# Reshaping a minibinder for a BlaI/MecI/CopY family regulator

The target was a bacterial transcriptional regulator of the BlaI/MecI/CopY family, or possibly one domain of it.

Target sequence: MRSFSQASRVLGELEERLMEIIWEAGEPLAVREAMKKLDGGLAYTTVMTTLDRLHKKKLLARRKDGNAFVYRPAMSRDDYHRRIVEETLAGLLEKSAGPVLHAFVDVAVGLDEENLERLEALIARHRRSK

The binder was a 94-residue minibinder with three helices.

Starting design: HNEEDEIFNKALLKQLYDSEEKLAKVEDRLQEVKIELAEMDEDDEFYESLKAYAKFLKEIIQFFYKFNLKLEKKLRKRGVTDEEMEEFFREADQ

Folding the sequences together gives this model.
């Protein structure tokens, strides 16, 4: 369960480059437009299927514009990085920490500044006890 | 235009579609291996073997990038357009 969740949030090299391209574009991009911002050497269908996989992962929204699909971010860069941090911490606490810390991570991550300070303190204490 | 060309083009499109699916699976496997390596102690007796496997998967990915590009160029020389390739792929995903 945790390992497949980690795999779904960890992007391959091409996926990361395409997300950066689309976040920086500021407007929806077609496959050919995204290809122009890559270094070349990739098939149209390779870029297209990668964009569709990012859409399946809910990182991109897709819409038909004329005869072609265009892609835009479904998630801001900050929200994506926050999600990766949250899922990474949950995985570490699952493997390395007792159940009590797991419950605090769930509460703190959705949350207000006080709970974030508590989470930071718990993580720091956990690292020192290792 | 003729029926034989259409059948041959569809066979090439099927080959490209299957190759793109295989590429995606190898990419997924590499990311799984990278996660495992990041969590593994460098002193683990299997660390170097898993690291070599990750390098091998990267080489396979590069092969698929080139192979898929070669297939696509062949389809374009036969007059298959981006829209036709996309339509085929989306129908195949059904």

The site centred on a target helix bearing Y44, T45, T46, M48, T49, D52 and R53. Around it lay the target's loop residues V10 to G12 and G41 to A43, along with the charged side chains of R32 and R62. All structures and changes in binding described here were computed, and none was measured.

Each candidate was made from the incumbent, the best design up to that point, and compared with it. Swaps always refer to binder residues.

## 1. Q31V

In the binder's first helix, Q31 lay against target V10, L11 and G12 and hydrogen-bonded to the L11 backbone. With valine there, computed binding went up, and the candidate became the incumbent.

V31 touched only target V10, and binder I35 lost its contact with target Q6. A compact nonpolar side chain may have suited this greasy spot better than a long amide, despite the lost hydrogen bond.

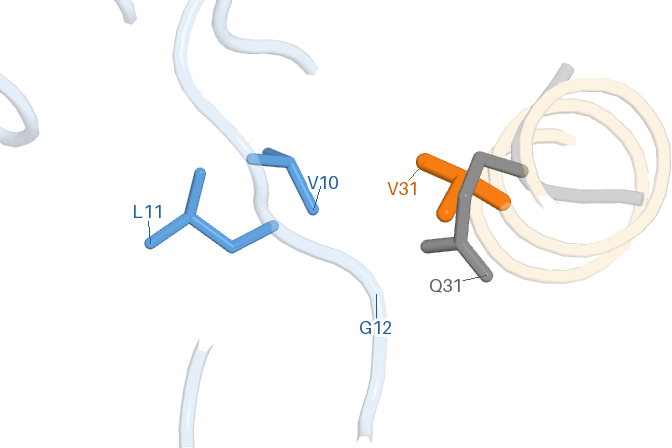
Q31V beside target V10, L11 and G12, with the old side chain in gray, the new one in orange and target residues in blue. Each close-up shows one of several predicted models, with close polar atoms joined by dashes; the text counts only contacts that most of the models share.

## 2. V31T+E39K

Binder V31 rested on target V10, while E39 formed a salt bridge with target K95. The candidate scored level with the incumbent and was set aside.

T31 kept the V10 contact, plausibly because threonine has nearly the shape of valine. K39 found no lasting partner. Unless the swaps offset each other, the salt bridge had been worth little.

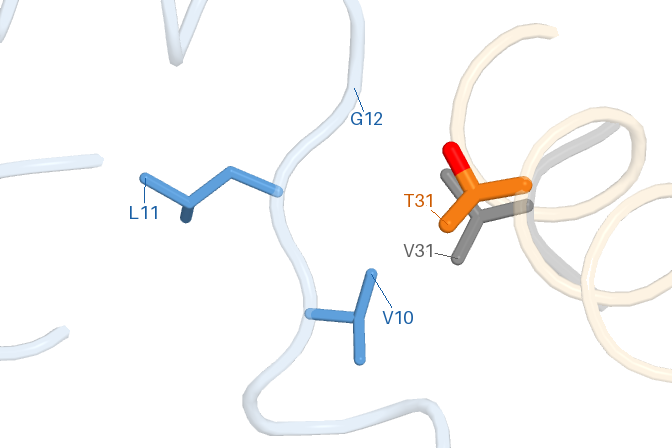
V31T with target V10, L11 and G12.

## 3. L16N+R90E

L16, in the first helix, touched target T45. R90, in the third, paired with target D52, touched F69 and hydrogen-bonded to Y71, but sat near the like charge of target R62. The modelled interaction got stronger, and both swaps were carried forward.

N16 stayed against T45 and added a hydrogen bond to it. E90 kept the F69 contact and reversed the charge arrangement, pairing with R62 while lying near D52. Binder D93 gained a salt bridge to target K56 and binder L69 reached target L42, although binder E72 lost some contact with target Y44 and T45. The new polar pairings may explain the gain, but neither swap was tested alone.

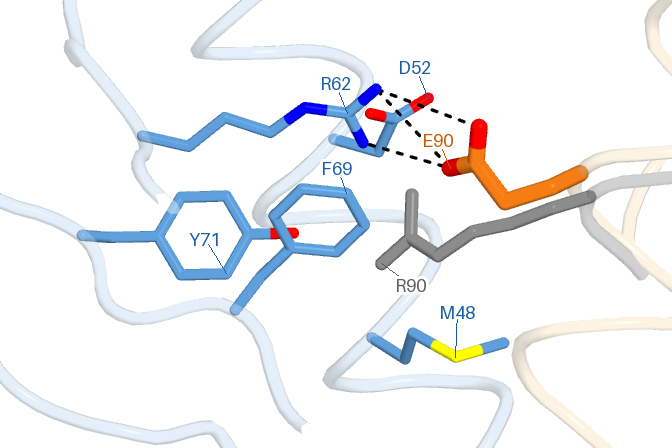
R90E among target M48, D52, R62, F69 and Y71.

## 4. D82P

D82, in the third helix, made a salt bridge with target R32 and leaned on target Y44. The proline candidate scored below the incumbent, so aspartate stayed.

P82 touched both residues but had no charge to offer R32. Binder E90 also lost target F69, while binder E39 and E72 gained contacts with target R2 and Y44, respectively. The missing salt bridge was a likely cause, perhaps compounded by proline's constraint on the backbone.

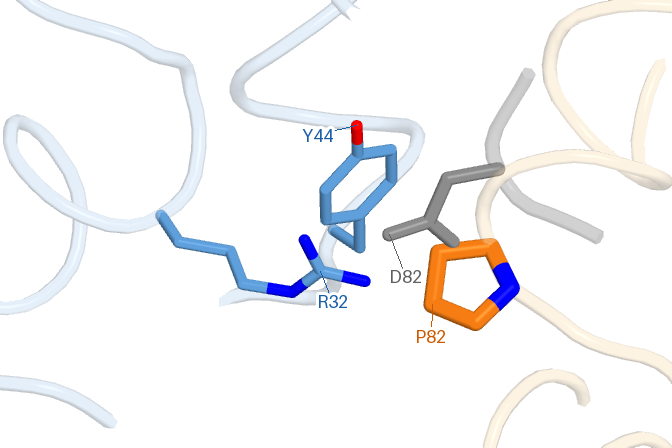
D82P next to target R32 and Y44.

## 5. E39L

In the incumbent, E39 of the first helix only grazed target M1. Computed binding went up with leucine, giving a new incumbent.

The binder shifted on the target, L39 just brushed target L92, and binder E90 lost its contact with target F69. These contacts did not explain the gain, though a nonpolar side chain may have been easier to accommodate at this edge than a charged one.

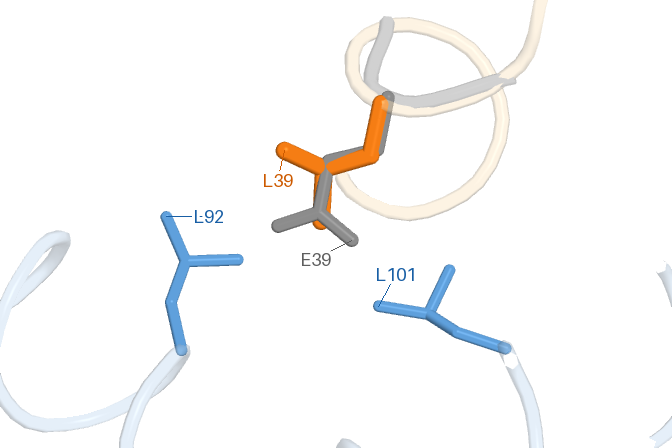
E39L near target L92 and L101, with the old binder laid onto the new pose.

## 6. I35L

Binder I35, one helical turn from V31, also sat against target V10. Replacing it with leucine left the modelled interaction about as strong, and I35 was retained.

The binder moved, and L35 made only faint contact with V10. The exact shape of this nonpolar side chain apparently mattered little.

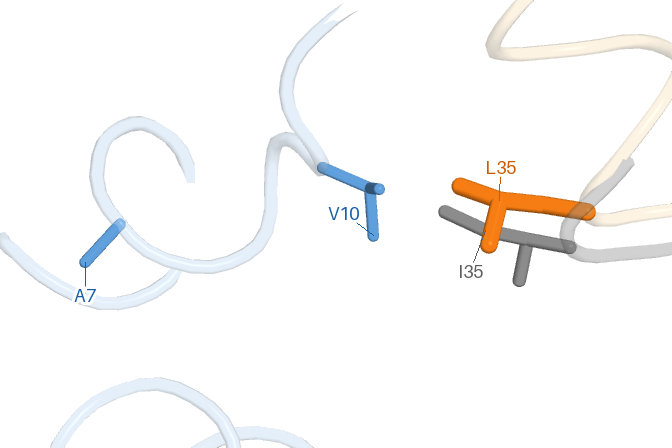
I35L with target A7 and V10.

## 7. F46M

Binder F46, in the second helix, had no consistent contact with the target. Computed binding was essentially unchanged, and the swap was dropped.

Although the binder's placement changed, M46 found no partner either, as would be expected for a position outside the interface.

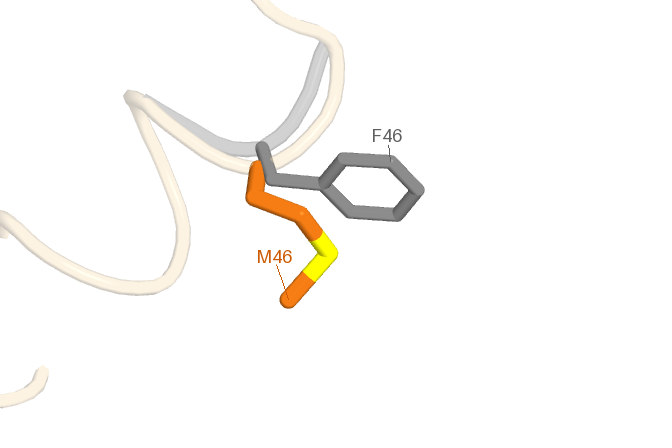
F46M with the old binder laid onto the new pose and no target residue close enough to draw.

## 8. L39I

Binder L39 lay just within reach of target L92. Its isomer isoleucine scored about the same, so the incumbent stood.

I39 held no lasting target contact. This suggested that the earlier gain at this position had not depended on a precise fit against L92.

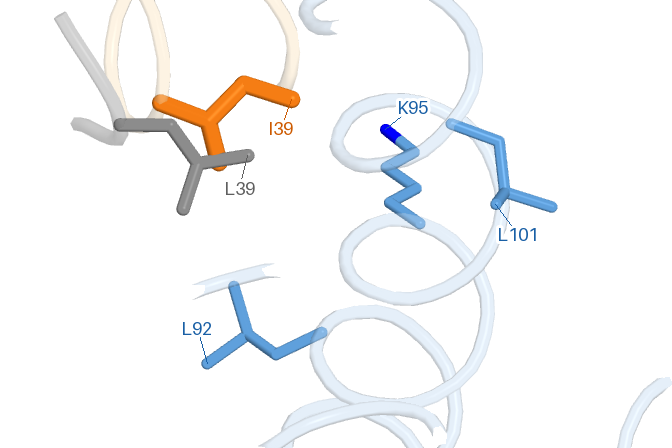
L39I with target L92, K95 and L101.

## 9. R76Q+E83L

Binder R76 skimmed target Y44, and binder E83 rested against target N67. The pair made no real difference to computed binding and was not kept.

Q76 lightly touched target R32, L83 stayed on N67, and binder L39 picked up target V100. Neither removed charge had been in a salt bridge with the target, which may be why both seemed dispensable.

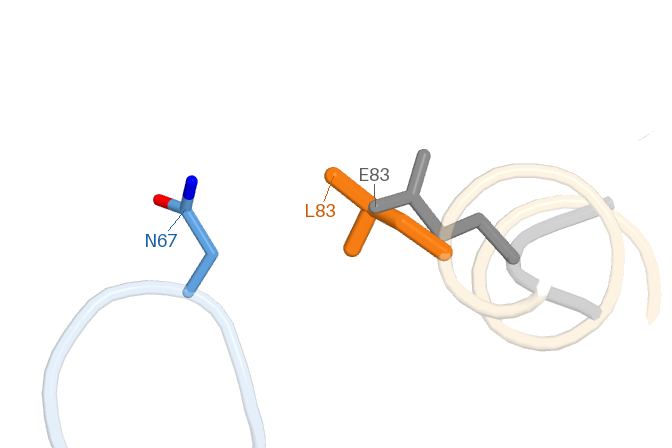
E83L beside target N67.

## 10. E36D+E45Q

Neither E36, in the binder's first helix, nor E45, in a binder loop, engaged the target steadily. The candidate tied with the incumbent, which remained in place.

D36 and Q45 were equally unengaged. Shortening one acid and neutralizing another probably changed little that the target encountered.

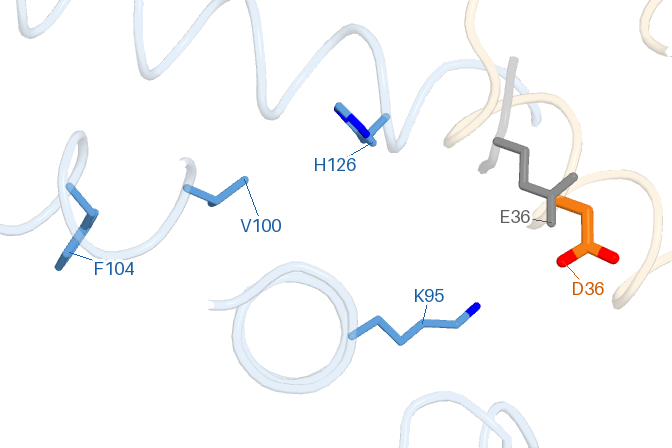
E36D with target K95, V100, F104 and H126.

## 11. N16T+R29N

Binder N16 touched and hydrogen-bonded to target T45, whereas R29 had no regular target partner. The modelled interaction held steady, and neither swap was adopted.

In a shifted pose, T16 touched T45 without the hydrogen bond, and N29 stayed unengaged. That bond therefore seemed inessential, a reason for caution in crediting it with the gain in candidate 3.

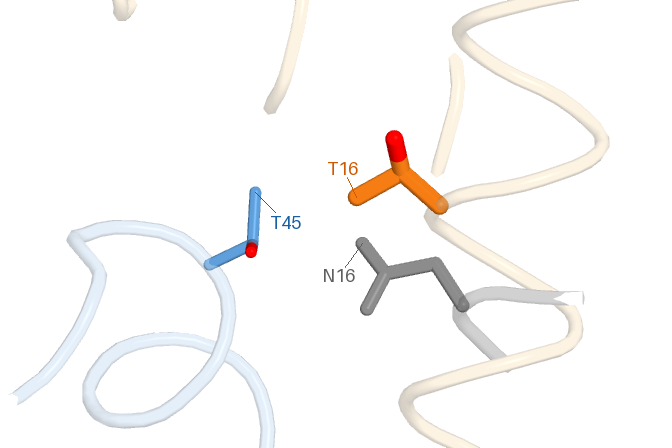
N16T beside target T45.

## 12. L69M+E72Q+E90G

In the second helix, L69 covered target G41, L42 and A43, while E72 touched A43 and hydrogen-bonded to the backbone of target Y44. Binder E90 paired with target R62, close to D52. This candidate scored far below the incumbent and was discarded.

M69 and Q72 preserved their predecessors' contacts, but G90 lost hold of the target and the binder shifted. Glycine was the leading suspect, since it removed a salt bridge and tends to destabilize helices. However, the lost charge at position 72 or the methionine could also have contributed.

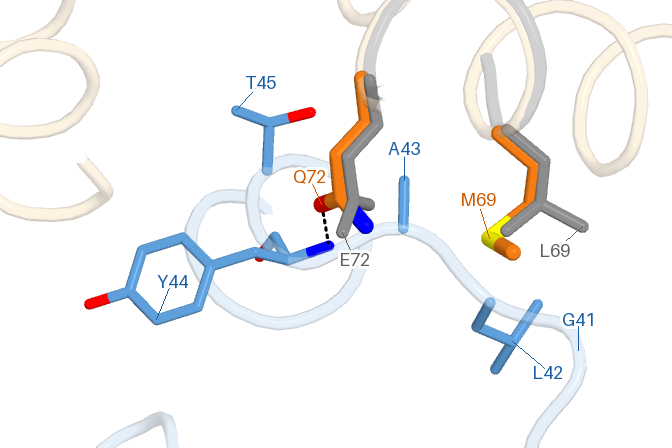
L69M+E72Q along target G41, L42, A43, Y44 and T45, with the old binder laid onto the new pose.

## 13. E83R

E83, in the third helix, lay against target N67. Reversing its charge left computed binding about where it was, and glutamate stayed.

The pose changed, with R83 only grazing N67. Acidic, basic and, in a paired swap, nonpolar residues had all fared alike here, suggesting a permissive position.

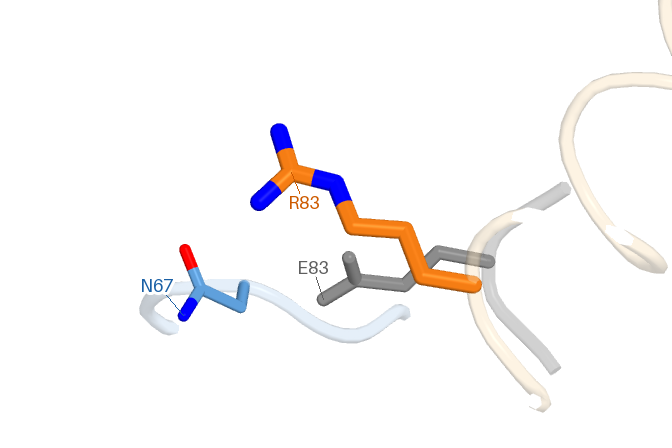
E83R next to target N67.

## 14. F56L

Binder F56, in the second helix, made no persistent target contact. The leucine candidate scored on a par with the incumbent and did not replace it.

The binder settled differently, but L56 also stayed clear of the target. The aromatic ring was apparently not needed for the modelled interaction.

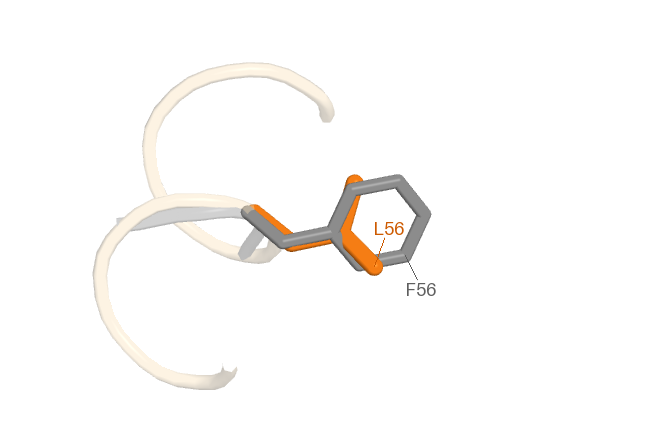
F56L with the old binder laid onto the new pose and no target residue near enough to show.

## 15. F8I+R29D+E72D

F8 and R29, both in the first helix, lacked steady target partners. Binder E72 touched target A43 and hydrogen-bonded to the Y44 backbone. The modelled interaction got stronger, and all three swaps entered the incumbent.

I8 and D29 remained unengaged. The shorter D72 kept A43 but lost the hydrogen bond, and binder L69 loosened from target L42. The contacts offered no explanation for the gain, and no single swap could be credited.

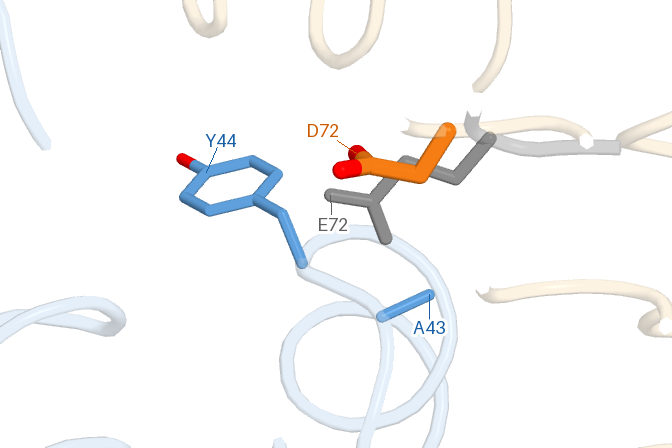
E72D beside target A43 and Y44.

## 16. D29R+L69A

Binder D29 had no stable target contact, and L69 now only brushed target G41, L42 and A43. Computed binding went down, so both swaps were rejected.

R29 found no partner, while A69 faintly touched G41 and A43 and no longer reached L42. Alanine may have left too little bulk against this loop. Alternatively, restoring a positive charge at position 29 may have undone a longer-range electrostatic benefit.

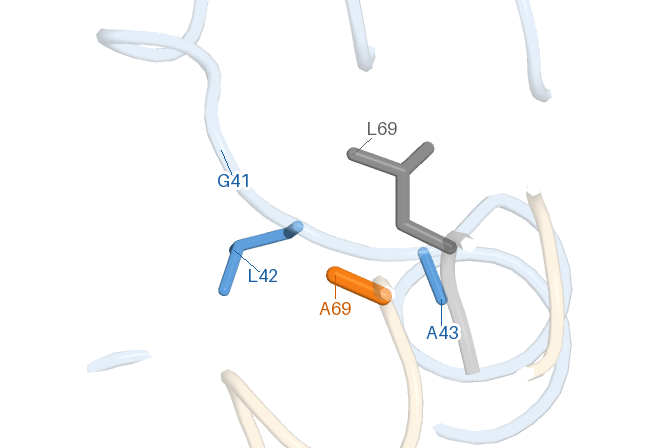
L69A with target G41, L42 and A43.

## The resulting design and what the target favored

The best design was candidate 15, carrying F8I+L16N+R29D+Q31V+E39L+E72D+R90E. It scored far above the starting design, and its interface was predicted with confidence.

Final design: HNEEDEIINKALLKQNYDSEEKLAKVEDDLVEVKIELALMDEDDEFYESLKAYAKFLKEIIQFFYKFNLKLDKKLRKRGVTDEEMEEFFEEADQ

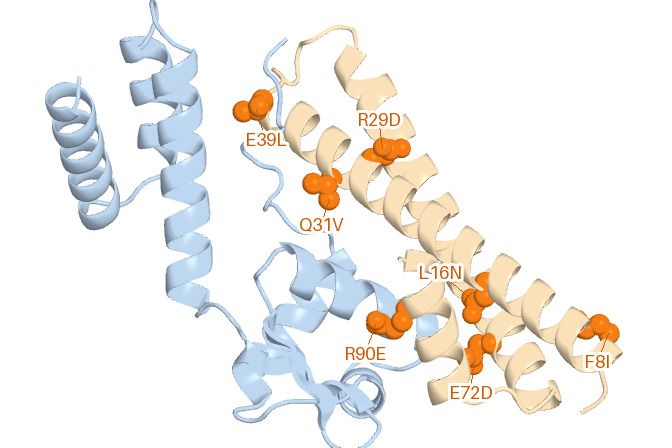
The whole final complex, with the target in pale blue, the binder in pale orange and side chains that differ from the start as orange spheres.

At the centre of the predicted interface, binder E20 hydrogen-bonded to target T45 and T46, and N16 to T45. Binder M85, E86 and F89 together covered target T45, M48, T49 and F69, while binder Y65 lay on target L42 and T46. Of these binder positions only 16 was varied, so the case for the others rested on their contacts.

Around that centre, the predictions favored acidic binder residues facing the target's basic ones: D28 with R53, D82 with R32, E90 with R62 and D93 with K56. Along the first helix they favored a compact side chain at 31 and nonpolar ones at 35 and 39, which ended up against target V10 and F4. Leucine at 69 and an acid at 72 were the best-supported choices near the target's G41 to A43 loop, whereas binder positions 36, 45, 46, 56, 76 and 83 tolerated the swaps tried.

The predictions argued against proline in place of the salt-bridging D82. Less certainly, because these swaps came with others, they also argued against glycine at 90 and against shrinking L69 to alanine.